Replacements in a minibinder against a ketosteroid isomerase-like enzyme

The target was a ketosteroid isomerase-like enzyme from Chamaesiphon minutus.

Target sequence: MEERVVNGSQDVANLTQQTAAANAALMRGDIDRYLALTEHAHDYTLMSPFGGEPTHGFDLSRRVEMGRFFSSGTFDQEVVATYATEDLAVLVTIERVCGEVGGLPKQDWSLRVTQVFRHEANAWQLVHRHADPLANGISLKLAAVLALGVADDRPSIE

Starting binder sequence: SEGMSYEERLLALARRYRAEYERDPSRISYLRNALLAEIAAEYVRERGVTPQTAQFLDAAIEAAEEGDSEKAGEYLAFYFWIANQQ

A model of the two together, with the target as the first chain:
Amino acid sequence: MEERVVNGSQDVANLTQQTAAANAALMRGDIDRYLALTEHAHDYTLMSPFGGEPTHGFDLSRRVEMGRFFSSGTFDQEVVATYATEDLAVLVTIERVCGEVGGLPKQDWSLRVTQVFRHEANAWQLVHRHADPLANGISLKLAAVLALGVADDRPSIE
Amino acid sequence: SEGMSYEERLLALARRYRAEYERDPSRISYLRNALLAEIAAEYVRERGVTPQTAQFLDAAIEAAEEGDSEKAGEYLAFYFWIANQQ
Repeated sequence: MEERVVNGSQDVANLTQQTAAANAALMRGDIDRYLALTEHAHDYTLMSPFGGEPTHGFDLSRRVEMGRFFSSGTFDQEVVATYATEDLAVLVTIERVCGEVGGLPKQDWSLRVTQVFRHEANAWQLVHRHADPLANGISLKLAAVLALGVADDRPSIE
Repeated sequence: SEGMSYEERLLALARRYRAEYERDPSRISYLRNALLAEIAAEYVRERGVTPQTAQFLDAAIEAAEEGDSEKAGEYLAFYFWIANQQ
């Protein structure tokens, strides 16, 4: 019989292992296993490493596309930090990824990642994922040029 | 064109996009692509080209030749992700 124990450390350890298994499955294109291991909150948001507008909500109608987007991937998760309360956990990781993404040849796609989970209805739900490339710093000139076009994608009155 | 180095091809692409921007300044993406191509040419001159980086430069140039400026810009931006992993 499982006693109700408020233990952020044990919950975070279990969550960390489950998250790594889920993302490893995704990198292999196994979307069904990914979804079995990851429950997305109704208010989920994603900041994609490929840029663009933040994604709001998780769109299950695109599960076939998601499964095709990744293939032949290897995955290793390095935990940088964790922060937790009874109802909220933050996982800061480096995801070391090598694989085929979007039909491109196999290559290093490693990322710096922050994921936020909320405990609700007896489950930890993924509320937010932010990822960006694990790469050396870039010049200010390049950063400024990469930022061009964002204004075209967003109203100027924001 | 087949005898041109990657640097020369990227500078030619940049000049094309600058000209397109001058004809349609509402398309900031043309300016962005021109500037990305110029910086990519600098990277190629300074660092050379590897098989991994070449495929994204090829993809960007091909997309531009097909008139797909959005894909050209995406491949140029992605080239920098790969080139800066060193």

All structures and outcomes described here came from computational predictions of the interface, not from measurements.

The first candidate carried the binder replacements Gln55Leu and Trp81Ile, which were predicted to impair binding. Gln55, in helix 3, had rested against target Pro105, and Trp81, in helix 4, against target Pro49, Phe50, Trp109, Leu111 and Pro133. The altered binder could not be placed reliably and was dropped. Isoleucine may have been too small to cover that broad nonpolar patch.

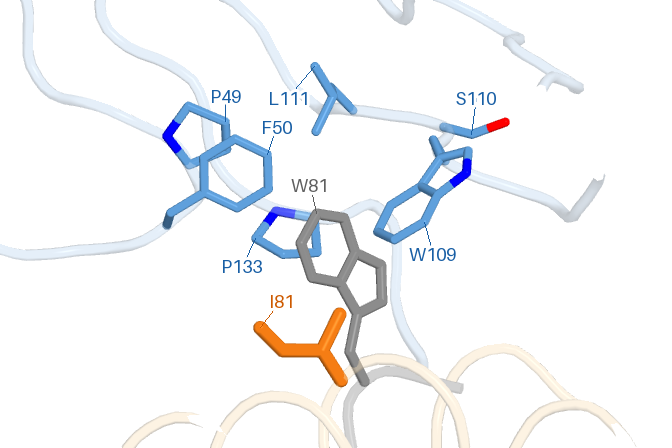
Binder Trp81Ile near target Pro49, Phe50 and Trp109, with the old side chain gray, the new one orange and target residues blue. Here and below, any dashes link polar atoms that lie close in one sampled model; a bond that most other predictions lack is treated as absent in the text.

Owing to Glu70Arg and Ala77Tyr, both in helix 4, the modelled complex strengthened. Ala77 had only grazed target Leu146, whereas tyrosine hydrogen-bonded to the backbone of target Pro49, plausibly the more useful change. Position 70 went from no lasting contact to brushing target Asp153, and binder Gln55 gained a hydrogen bond to target Gln107. This became the best design so far.

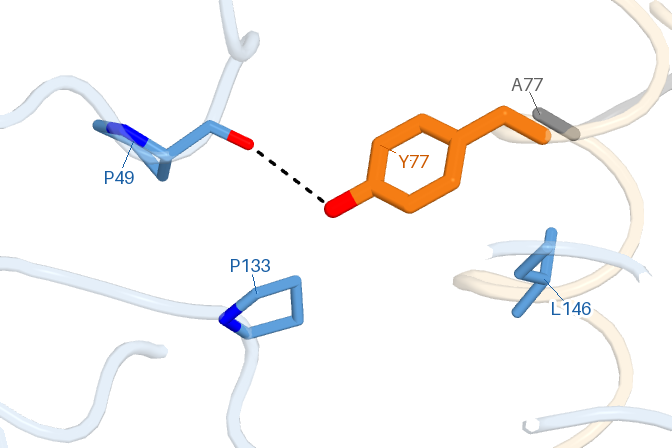
Binder Ala77Tyr near target Pro49, Pro133 and Leu146.

Ile28Tyr with Phe56Ile was a predicted loser for binding and was not kept. Ile28, in helix 2, had lain against target Gly149 and Asp152, with its backbone hydrogen-bonded to the latter; tyrosine hardly reached either. Phe56 had covered target Leu104, Gln107 and Trp109, but the smaller isoleucine retained only Gln107. Binder Gln55 also lost its hydrogen bond.

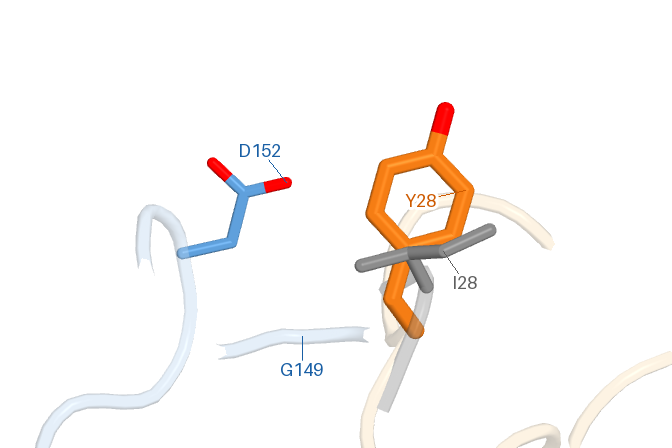
Binder Ile28Tyr near target Gly149 and Asp152.

Ile28Tyr with Leu36Val was expected to impair binding severely. Leu36 had sat against target Val145 and Leu146, and the shorter, branched valine may have suited helix 2 poorly. No dependable bound arrangement emerged to test that idea, and the pair was discarded.

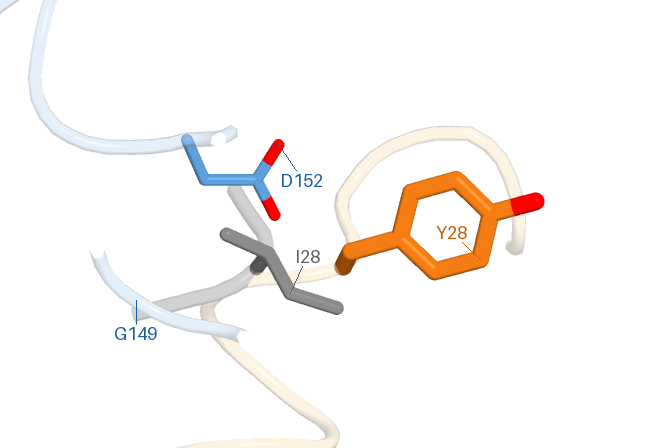
Binder Ile28Tyr beside target Gly149 and Asp152.

With Arg32Ser and Tyr77Trp, the computed complex weakened, so neither was retained. Arg32, in helix 2, had hydrogen-bonded to the target backbone at Val145, Leu146 and Leu148; the short serine merely touched Leu148. Tryptophan spread over target Pro49, Phe50, Pro133 and Leu146 but lacked tyrosine's hydrogen bond. The added nonpolar contact apparently did not repay the polar losses.

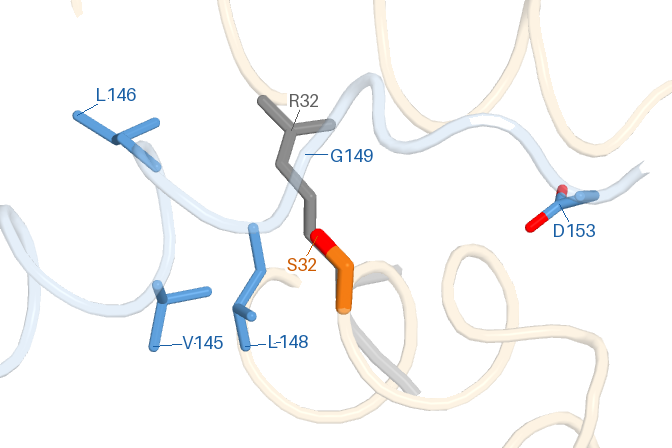
Binder Arg32Ser near target Val145, Leu146 and Leu148.

Leu36Phe with Phe78Asn lost on predicted binding and was set aside. Phe36 added target Leu142 to leucine's contacts, but position 78 gave up target Phe50 and only skimmed target Leu104 and Trp109. Binder Arg32 traded its bonds to target Leu146 and Leu148 for one to Gly149. Losing the aromatic contact in helix 4 may have outweighed any gain.

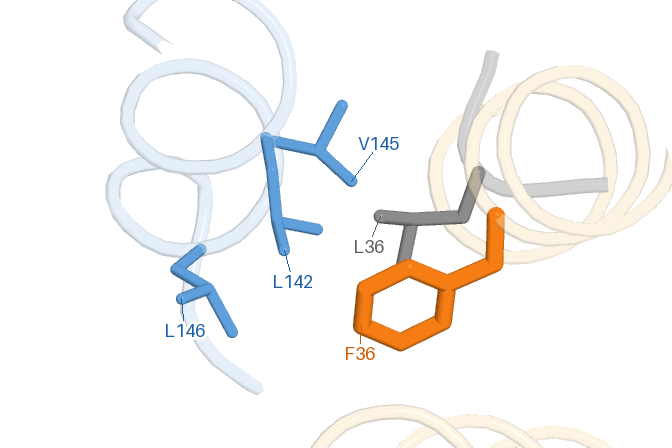
Binder Leu36Phe near target Leu142, Val145 and Leu146.

Leu36Lys and Ile82Lys were predicted to improve binding. Ile82 had simply leaned on target Gln107, while Lys82 also hydrogen-bonded to it and to the backbone of target Asp108. A long hydrogen-bond donor seemed to suit this polar loop, perhaps offsetting the looser contact of Lys36 with target Val145 and Leu146. Both replacements joined the best design so far.

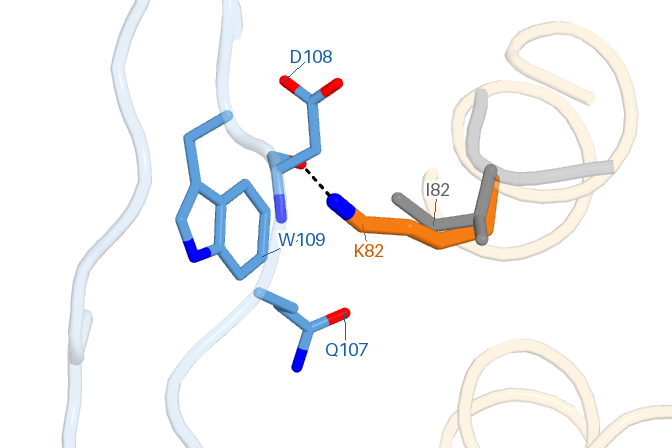
Binder Ile82Lys near target Gln107, Asp108 and Trp109.

Owing to Lys82Arg and Gln85Leu, the modelled complex weakened, and the candidate was dropped. Arginine reproduced lysine's contacts. In the binder's tail, Leu85 still lay against target Asp108 but could not make glutamine's hydrogen bond to that residue's backbone, the likelier cause of the decline.

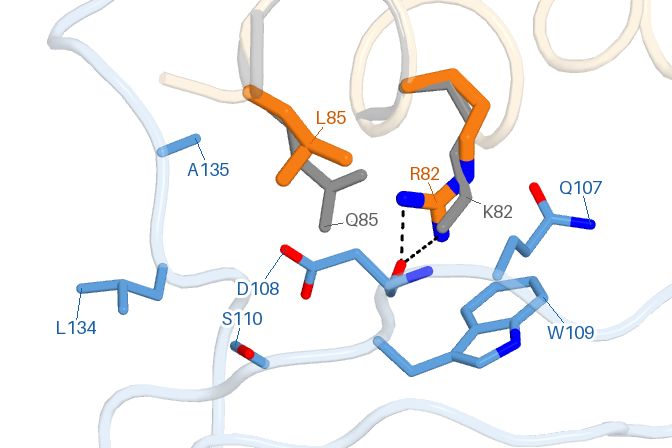
Binder Lys82Arg and Gln85Leu near target Gln107, Asp108 and Trp109.

Phe78Tyr with Asn84Glu was a predicted winner for binding and became the best design so far. Tyr78 preserved the aromatic contact with target Phe50. Glu84, at the end of helix 4, kept asparagine's backbone hydrogen bonds to target Asn136, added one from its side chain, and settled against Asn136 and target Ile138. Its longer reach may explain the gain, although neither replacement was tried alone.

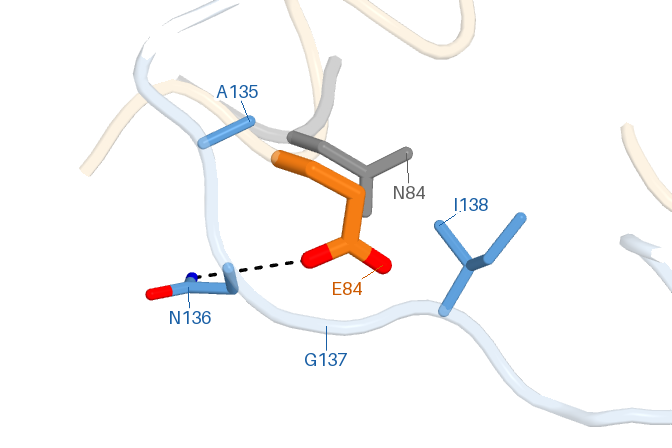
Binder Asn84Glu near target Asn136 and Ile138.

Tyr43Leu and Gln86Asp were computed to impair binding greatly and were rejected. Position 43 lost a faint contact with target Leu142. The terminal Asp86 hydrogen-bonded to target Asn136, which glutamine had only brushed, while binder Glu84 stopped nestling against that residue. These modest shifts did not explain so large a loss.

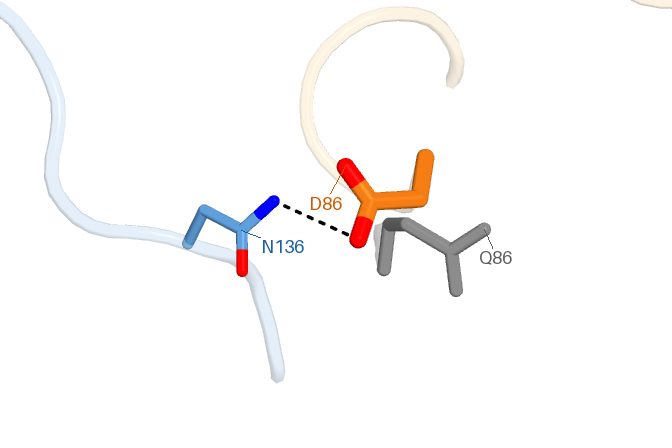
Binder Gln86Asp near target Asn136.

With Ile39Tyr and Gln85His, the predicted complex weakened sharply. Ile39, in helix 2, had fitted against target Lys141, Leu142 and Val145, and Gln85 had bonded to the backbone of target Asp108. The candidate found no reliable placement and was discarded. Tyrosine may have been too bulky to sit against the target helix.

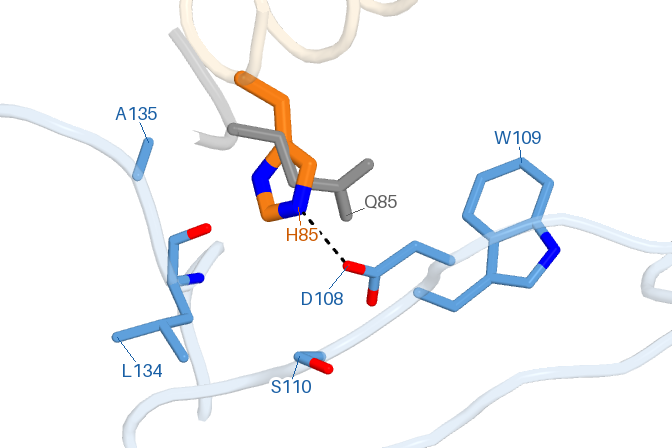
Binder Gln85His near target Asp108, Trp109 and Ser110.

Ile39Gln with Phe56Gln was a heavy loser for predicted binding and was not kept. Gln39 retained target Lys141 but lost Leu142 and Val145, and Gln56 scarcely met target Leu104 and Gln107, where phenylalanine had rested. Polar amides were presumably poor substitutes on these largely nonpolar surfaces.

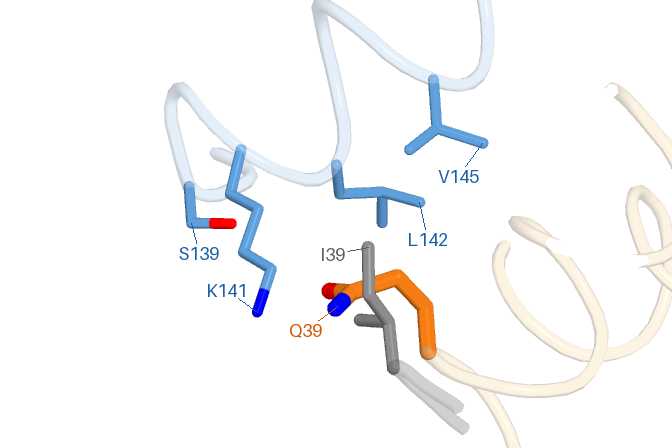
Binder Ile39Gln near target Lys141, Leu142 and Val145.

Ile28Phe and Glu42Met were expected to impair binding severely and were dropped. Position 28 shifted from target Leu148 and Gly149 to Gly149 and Asp152. Uncharged methionine lost the salt bridge between Glu42 and target Lys141, a plausible cost that new hydrogen bonds from binder Ser29 to target Asp153 did not appear to cover.

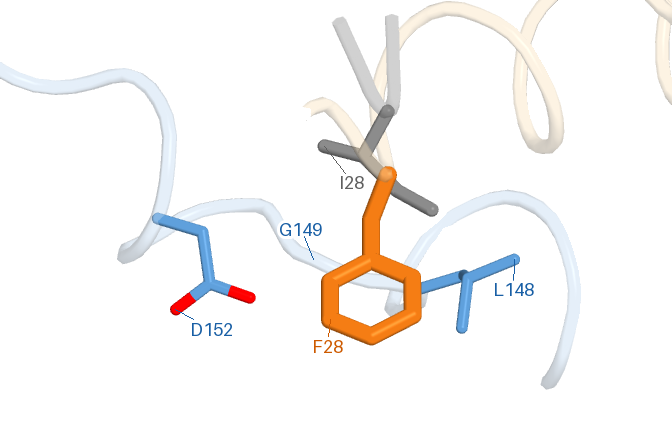
Binder Ile28Phe near target Leu148, Gly149 and Asp152.

Owing to Leu35Lys and Glu84Arg, the modelled complex weakened greatly, and the pair was rejected. Leu35 had contacted target Val145, and Glu84 target Asn136 and Ile138. Without a trustworthy bound structure the cause stayed uncertain: placing a charge against valine and reversing the charge beside Asn136 could each have hurt.

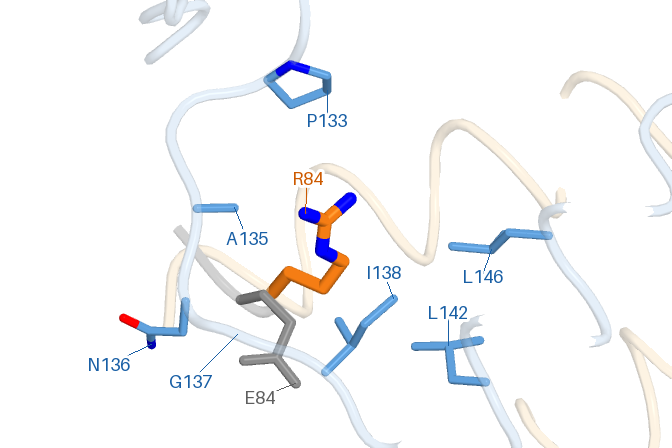
Binder Glu84Arg near target Asn136, Ile138 and Leu142.

Ile28Arg with Tyr78Trp lost by a wide margin on predicted binding and was set aside. Ile28 had lain on target Leu148 and Gly149, and Tyr78 on target Phe50. The new binder could not be positioned with confidence. Arginine's charge or tryptophan's larger ring may have fitted these contacts poorly.

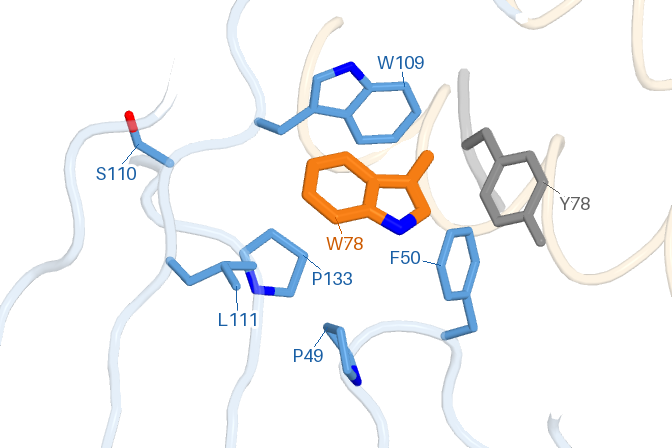
Binder Tyr78Trp near target Pro49, Phe50 and Trp109.

Leu35Arg and Tyr77Leu were predicted to impair binding greatly and were discarded. No convincing complex formed. The pair put a charge where Leu35 had met target Val145, and removed the side chain that bonded to the backbone of target Pro49 while covering target Phe50 and Leu146. Either change could have been responsible.

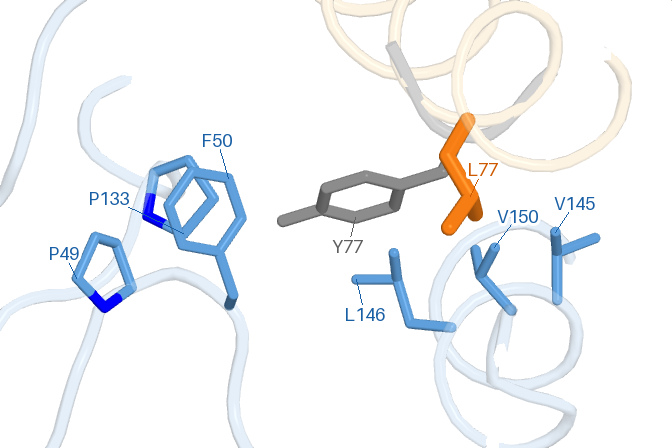
Binder Tyr77Leu near target Pro49, Phe50 and Leu146.

With Lys82Gln and Gln85Arg, the computed complex weakened, so neither was retained. Gln82 kept the bond to the backbone of target Asp108 but lost the one to target Gln107. Arg85 exchanged glutamine's bond to that same backbone for a salt bridge with Asp108, and binder Glu84 sat less closely on target Asn136. The new charge pair apparently did not make up the difference.

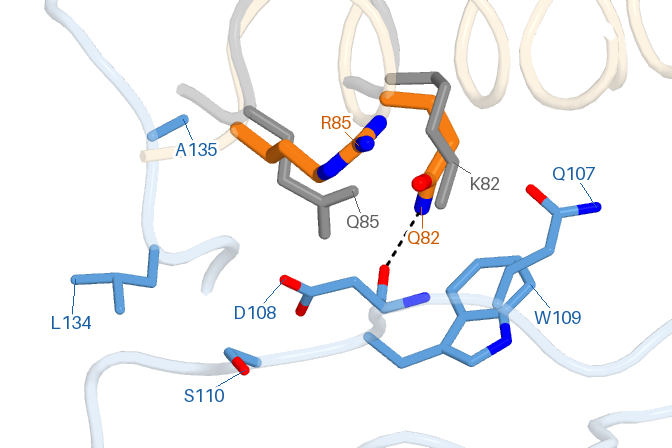
Binder Lys82Gln and Gln85Arg near target Gln107, Asp108 and Trp109.

Arg32Phe with Tyr77Ser was a heavy loser for predicted binding and was dropped. Phe32 touched target Leu148 and Ala151 but could not make arginine's hydrogen bond to the Leu148 backbone. Ser77 lost target Pro49 and Phe50 and only grazed Leu146, suggesting that a hydroxyl without the ring's reach was insufficient. Binder Ile28 and Leu31 also lost their hold on target Leu148.

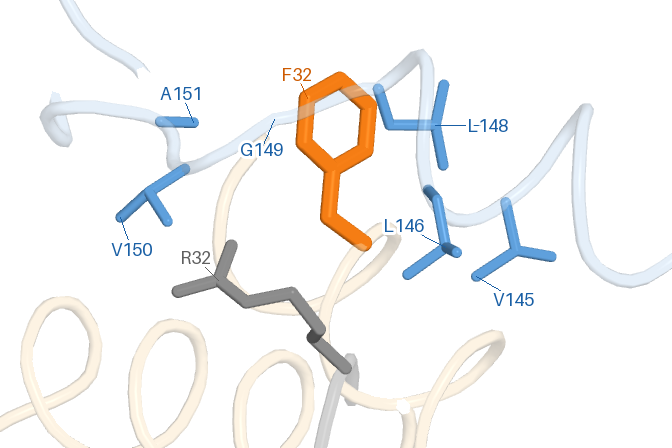
Binder Arg32Phe near target Leu148, Gly149 and Ala151.

The best design overall combined Leu36Lys, Glu70Arg, Ala77Tyr, Phe78Tyr, Ile82Lys and Asn84Glu. It was predicted to bind far better than the starting binder, with a confidently modelled interface.

Final binder sequence: SEGMSYEERLLALARRYRAEYERDPSRISYLRNALKAEIAAEYVRERGVTPQTAQFLDAAIEAAEEGDSRKAGEYLYYYFWKAEQQ

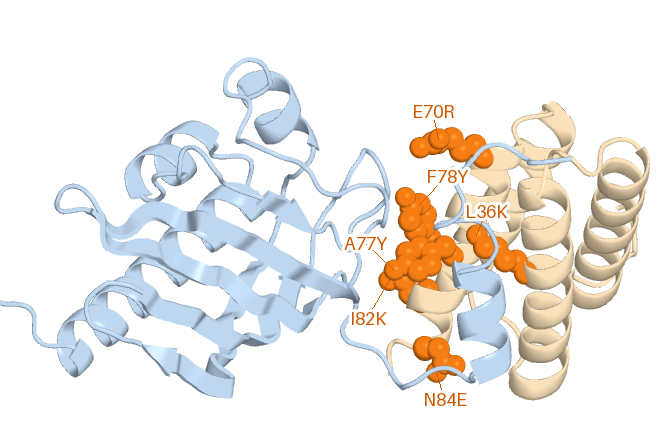
The final complex, with the target pale blue, the binder pale orange and side chains that differ from the start as orange spheres.

The predictions favored a binder with aromatic and nonpolar contacts bordered by hydrogen bonds. In helix 4, Tyr77, Tyr78 and Trp81 gathered around target Phe50, with Tyr77 also bonding to the backbone of target Pro49, while Phe80 met target Leu142. In helix 3, Phe56 covered target Leu104. Helix 2 did best with aliphatic side chains at 28, 35 and 39, along the target stretch from Lys141 to Gly149. The favored polar partners were binder Arg32 for the backbone of target Leu148, Glu42 for target Lys141, Gln55 and Lys82 for target Gln107, Lys82 and Gln85 for the backbone of target Asp108, and Glu84 for target Asn136.

The predictions disfavored candidates with aromatics at binder positions 28 or 39, a positive charge at 28, 35 or 84, a polar amide at 39, or non-aromatic side chains at 56, 77, 78 or 81. They also disfavored trading hydrogen bonds to the target backbone for nonpolar contact or a salt bridge. Because every replacement was tried in a pair, these preferences for single positions remained inferences.